Scientist: The target is a bacterial DUF433 domain-containing protein.

Target sequence: MANLAKRITVDLEQCGGRPCIRGMRVRVTDVLDLLAVGLTPEQVISELPYVELDDVRACIRFASQRLDHTVVTEESSGLTPNCHLVLHFG

Starting minibinder: SYAREFRAYMAEARRLVPRLPESEQPEFRRVIRRFKDNAPDSTPATNARMARLLYRFMVRKIAQ

This is the structural model for those sequences.
Amino acid sequence: MANLAKRITVDLEQCGGRPCIRGMRVRVTDVLDLLAVGLTPEQVISELPYVELDDVRACIRFASQRLDHTVVTEESSGLTPNCHLVLHFG
Amino acid sequence: SYAREFRAYMAEARRLVPRLPESEQPEFRRVIRRFKDNAPDSTPATNARMARLLYRFMVRKIAQ
């Protein structure tokens, strides 16, 4: 069984600290962005012959683990209205 | 060069955005911007391939 965690590397010296597919300079976010606009995993790997379907799954798993933390929003780096509003009614 | 190909595919992808369904246009604009912003962290060949994938997908969507 493939260990999906091993397929993603975060190495300050090799990827500037950005998550990449191991041994490649294919960023996790780039793969996820292609999926988000509608490419299938098969389409993503069609032009990247050294990238496998399990690497795409590894990108998804990596993102899923990141979302398992408290993430206030991607659009409110200086704004946390939901948490702020709740606290004001105490 | 790969760098020139990357810029060309990204420019073409950018020009195609208004031809996509309106509801999808913001996401494609965001992806195009992020590919450009992320380019220094990847090889020129990988950048060109990623841009080509995006461009070809957009052409196919529009042709539908």

All structures and binding effects here come from computation rather than measurement.

Should the A39Y candidate bind the target worse than the starting design?

Colleague: No, it is predicted to bind about the same. Ala39 only grazes the target's Arg27, and tyrosine finds no steady partner. The binder's Asp41 gains a salt bridge to that arginine, while its Met50 loses some packing. The start remains the incumbent.

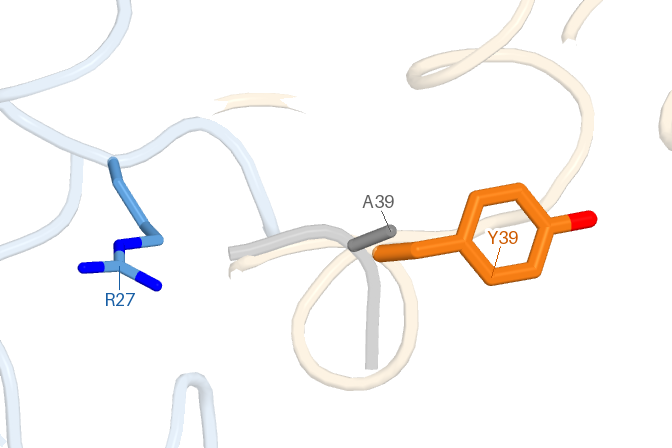
A39Y beside target Arg27, with the old side chain gray, the new one orange and target residues blue. In every panel, a dashed line is a polar contact in that particular model; the text follows the consensus of the predictions, so the two can differ.

Scientist: What happens to binding with D41K, L54A and R56W?

Colleague: It is predicted to fall sharply. Asp41 and Arg56 form salt bridges with the target's Arg18 and Glu47, and Leu54 rests against its Leu34. The candidate has no reliable pose, but reversing one charge, removing another and trimming a hydrophobic contact could each contribute.

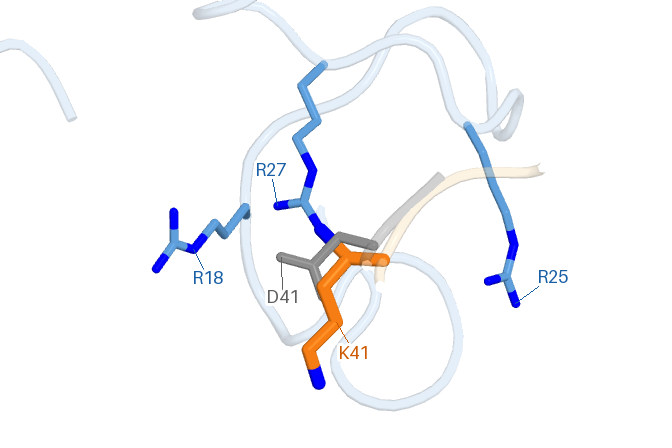
D41K with target Arg18, Arg25 and Arg27.

Scientist: F35D with R49L: keep or toss?

Colleague: Toss; predicted binding worsens. Phe35 lies against the target's Asp30 and Leu34. Aspartate pairs with target Arg27 but puts negative charge beside Asp30, probably a poor trade. Leu49 preserves the arginine's packing against target Leu48.

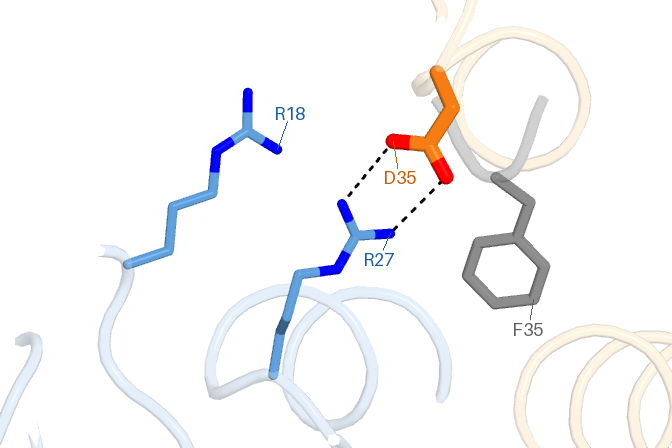
F35D with target Arg18 and Arg27, the old binder laid onto the new pose.

Scientist: Should R52N with F57T bind worse than the incumbent?

Colleague: Yes, the prediction is worse. Asn52 gives up the salt bridge to target Glu47. Phe57 covers the target's Val37, Gly38 and Leu39, whereas the smaller threonine reaches only Leu39. Either loss could matter.

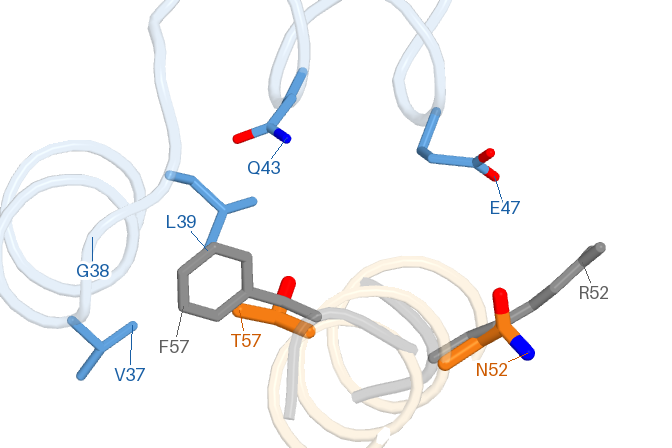
F57T and R52N with target Val37, Gly38, Leu39 and Glu47.

Scientist: What do R34G and F57L do to binding?

Colleague: It is expected to go down. Leu57 retains the phenylalanine's partners, but Gly34 loses the salt bridge to target Asp33 and may loosen the binder's second helix. That makes glycine a suspect, though the pair cannot be separated.

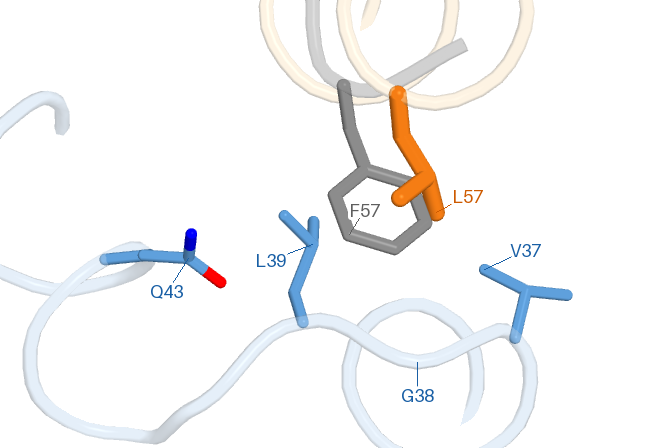
F57L with target Val37, Gly38, Leu39 and Gln43.

Scientist: Keep or toss F35I with R49S?

Colleague: Either; modelled binding is about unchanged, so the incumbent stays. Ile35 loses the ring's contacts with target Asp30 and Leu34. Ser49 trades packing against target Leu48 for a hydrogen bond to the backbone of neighbouring Glu47, which may compensate.

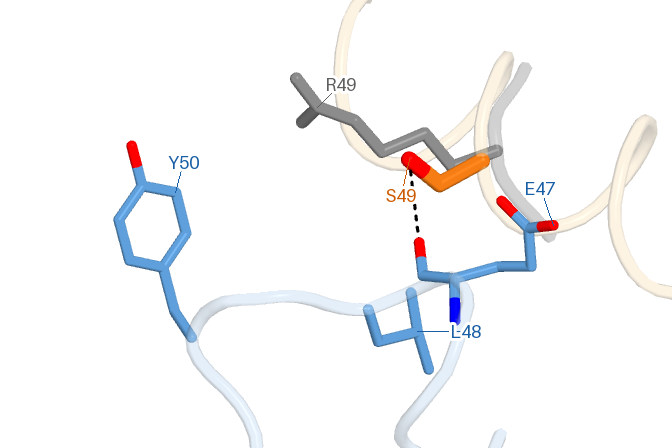
R49S with target Glu47, Leu48 and Tyr50.

Scientist: Should L53K bind worse than the incumbent?

Colleague: Yes, far worse, by prediction. Leu53, in the binder's third helix, nestles against target Val44, Glu47 and Leu48. Lysine hydrogen-bonds to the target backbone at Gln43, Val44 and Ser46, but that probably cannot repay the cost of putting a charge in a largely hydrophobic site.

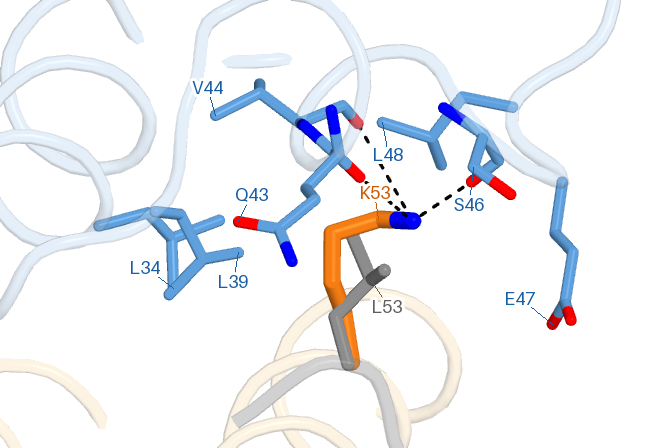
L53K with target Leu34, Gln43, Val44, Ser46 and Leu48.

Scientist: What happens with S42L and L53N?

Colleague: Predicted binding drops steeply. Leu42, in the binder's loop, replaces a hydrogen bond to the backbone of target Arg25 with packing. Asn53 bonds to the backbone of target Val44 but loses the hydrophobic contacts there and at Leu48. Polarity may again be costly.

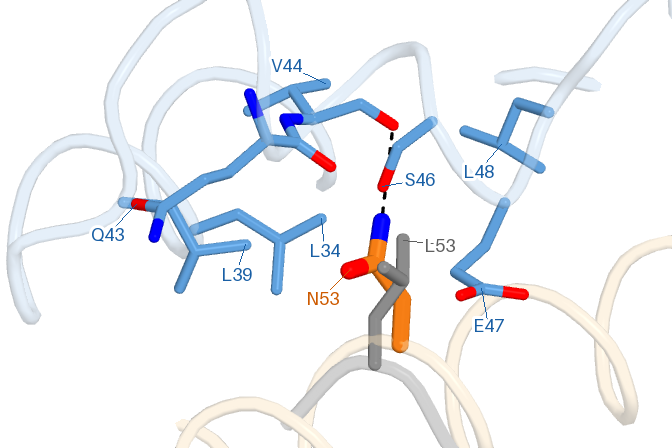
L53N with target Val44, Glu47 and Leu48.

Scientist: N38G with L53F: keep or toss?

Colleague: Toss; computed binding is much worse. Glycine removes the Asn38 side chain that hydrogen-bonds to target Arg18 and Asp30, and phenylalanine may crowd the leucine's site. Both are inferences, since the candidate cannot be placed with confidence.

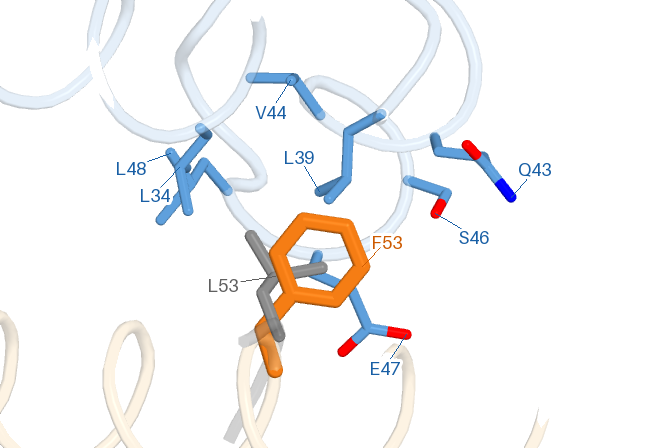
L53F with target Leu34, Val44, Glu47 and Leu48.

Scientist: Should L53A bind worse than the incumbent?

Colleague: No, it is predicted to bind better and becomes the incumbent. Alanine touches target Leu34 and Glu47, giving up Val44 and Leu48. The contacts alone do not explain the gain; perhaps a small nonpolar side chain lets the helix settle more comfortably.

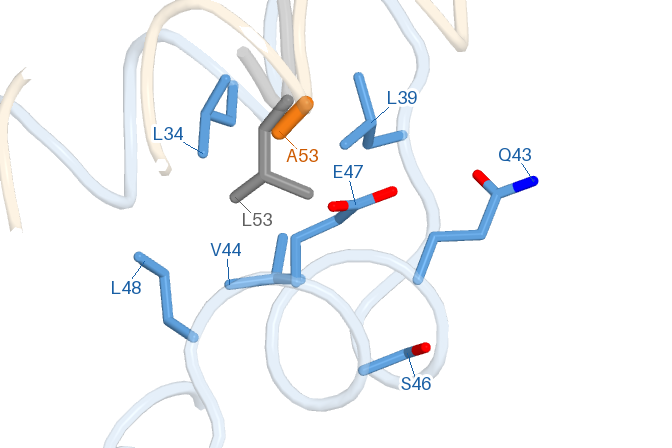
L53A with target Leu34, Val44, Glu47 and Leu48.

Scientist: What happens to binding with S42Q and A53R?

Colleague: It is expected to fall a long way. Ser42 hydrogen-bonds to target Arg27 in the incumbent, and glutamine bonds to that residue's backbone and to target Asp30. Arg53 leaves target Leu34 and reaches Leu39, Gln43 and Ser46. Its bulk and charge plausibly outweigh the added hydrogen bonds.

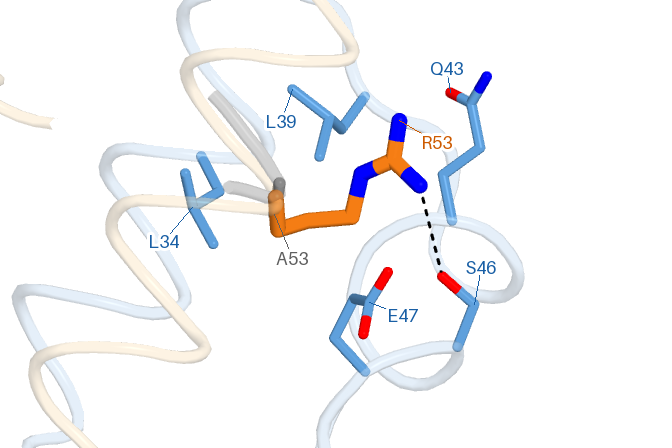
A53R with target Leu34, Leu39, Gln43, Ser46 and Glu47.

Scientist: R30H, V31D and A53Y: keep or toss?

Colleague: Toss; the prediction is far worse, with no dependable pose. Arg30 pairs with target Asp33, and Val31 lies against that aspartate and target Val37. Histidine probably weakens the pairing, Asp31 would face a like charge, and tyrosine may overfill the alanine's space.

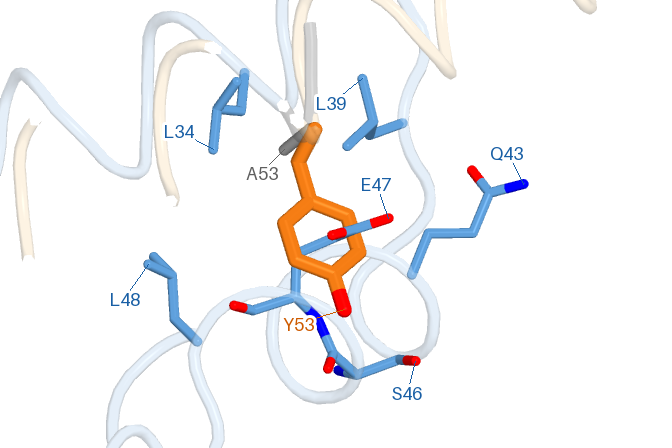
A53Y laid onto the earlier design's pose, with target Leu34, Glu47 and Leu48.

Scientist: Should T46I with F57Q bind worse than the incumbent?

Colleague: No, modelled binding improves, and both substitutions carry forward. Ile46 exchanges a hydrogen bond to target Tyr50 for packing against the target's Arg25 and Val26. Gln57 still covers target Val37, Gly38 and Leu39, and adds hydrogen bonds to the backbone of the first two. An amide may suit this helix end, though neither substitution is tested alone.

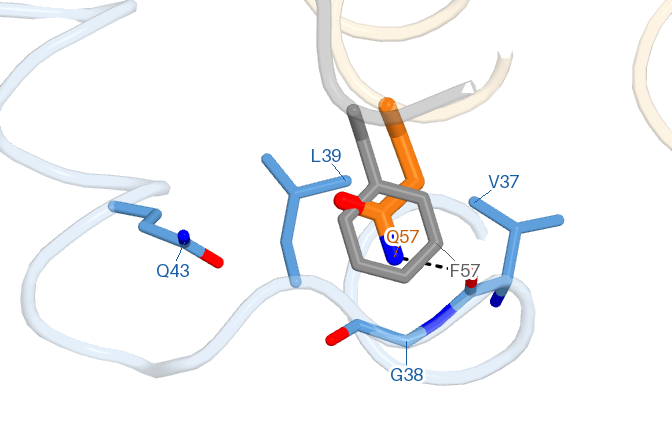
F57Q with target Val37, Gly38, Leu39 and Gln43.

Scientist: How does binding respond to F28S and R56D?

Colleague: It is predicted to weaken. Ser28 loses the ring's contact with target Val37, and Asp56 turns a salt bridge with target Glu47 into a meeting of like charges. A new hydrogen bond from the binder's Lys61 to the Val37 backbone apparently cannot compensate.

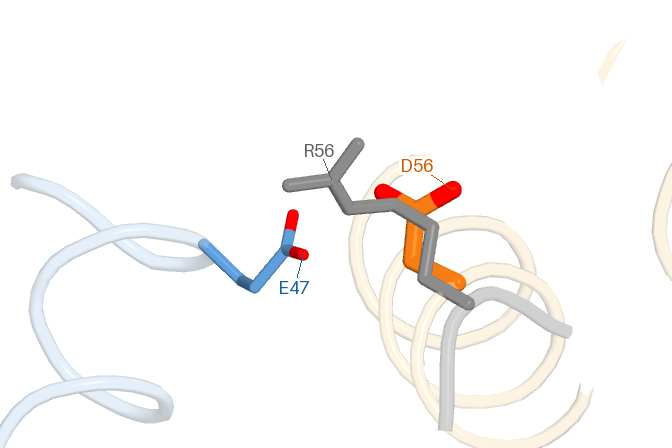
R56D with target Glu47.

Scientist: R49L alone: keep or toss?

Colleague: Either; computed binding holds about steady, and the incumbent stays. Arg49 now only brushes target Glu47 and Leu48, and leucine is similarly peripheral. That hints that F35D causes the loss in the earlier pairing, although the background differs.

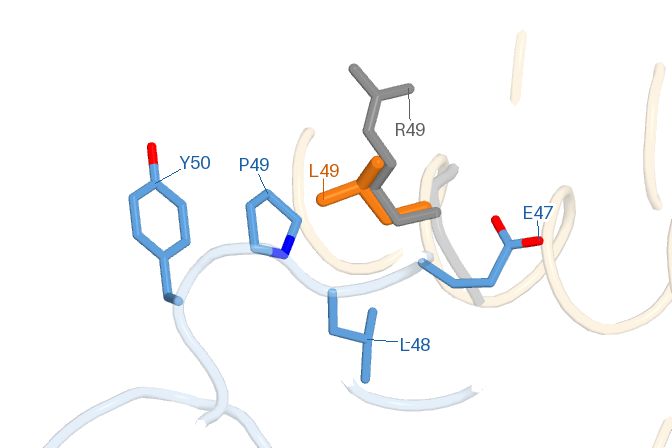
R49L with target Glu47, Leu48, Pro49 and Tyr50.

Scientist: Should I46L with K61I bind worse than the incumbent?

Colleague: No, it is expected to be about the same, and neither is adopted. Leu46 keeps the contact with target Val26 but loses Arg25. Binder position 61 hardly reaches target Val37 with either side chain.

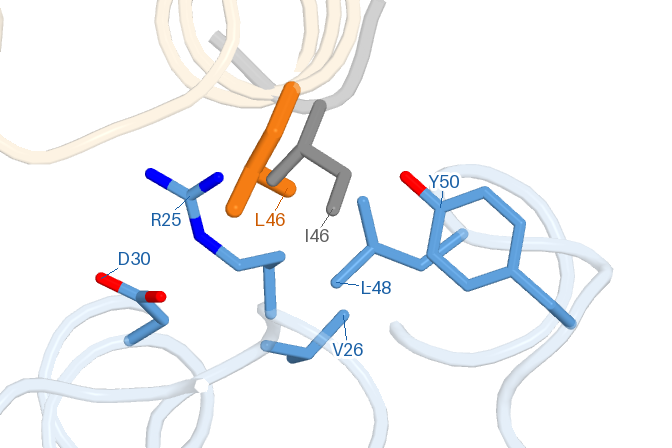
I46L with target Arg25, Val26 and Tyr50.

Scientist: What happens with A45E, I46T and M50L?

Colleague: Predicted binding goes up, making this the incumbent. Ala45 has no steady partner, whereas glutamate lies against target Tyr50, and the restored Thr46 hydrogen-bonds to the same tyrosine. Leu50 keeps the methionine's contacts with target Asp30, Leu34 and Leu48. Engaging the tyrosine may help, but the credit belongs to the set.

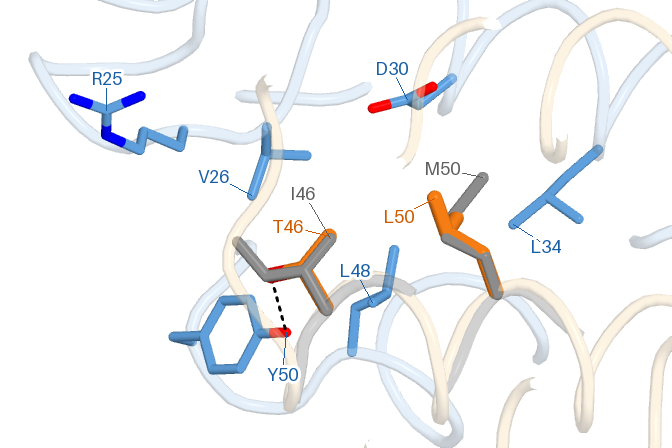
M50L and I46T with target Asp30, Leu34, Leu48 and Tyr50.

Scientist: E45A, L50F and A53L: keep or toss?

Colleague: Toss; modelled binding worsens. Ala45 lets go of target Tyr50, while Phe50 adds target Val26 and Leu53 adds the target's Leu39, Val44 and Leu48. The extra contact may reflect crowding, consistent with the earlier preference for alanine at 53.

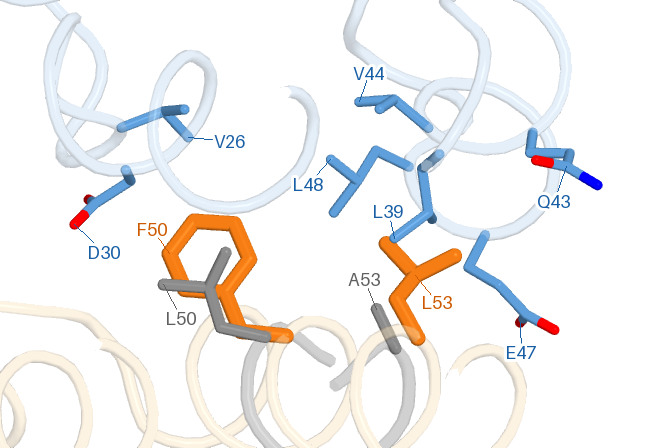
A53L and L50F with target Val26, Leu39, Val44 and Leu48.

Scientist: Which design comes out best overall?

Colleague: The one carrying A45E, M50L, L53A and F57Q. It is predicted to bind far better than the start, with a confidently modelled interface.

Its sequence: SYAREFRAYMAEARRLVPRLPESEQPEFRRVIRRFKDNAPDSTPETNARLARALYRQMVRKIAQ

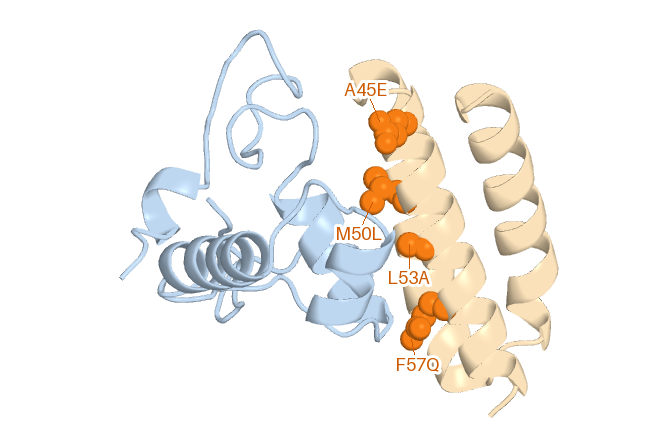
The final complex, with the target pale blue, the binder pale orange and side chains that differ from the start as orange spheres.

Scientist: What does this target want from a binder?

Colleague: The predictions favor a hydrophobic centre, with the binder's Phe28, Val31, Phe35, Leu50 and Leu54 covering the target's Leu34, Val37 and Leu48. Binder position 53 gives the clearest lesson: small and nonpolar does best. Alanine beats leucine, lysine is far worse, and so is every combination containing asparagine, arginine or an aromatic there.

Around that centre, they favor complementary charges: binder Arg30 and Arg34 for target Asp33, binder Arg52 and Arg56 for target Glu47, and binder Asp41 for target Arg18 and Arg27. Among the binder's other polar residues, Asn38 bonds to target Arg18, Gln57 bonds to the target backbone at Val37 and Gly38, and Glu45 and Thr46 meet target Tyr50. These preferences rest on modelled contacts and combined substitutions, so they are less certain.

Binder positions 39, 49 and 61 appear tolerant. The predictions argue against bulk or charge at 53, stripping away salt bridges, and acidic side chains facing the target's Asp30, Asp33 or Glu47.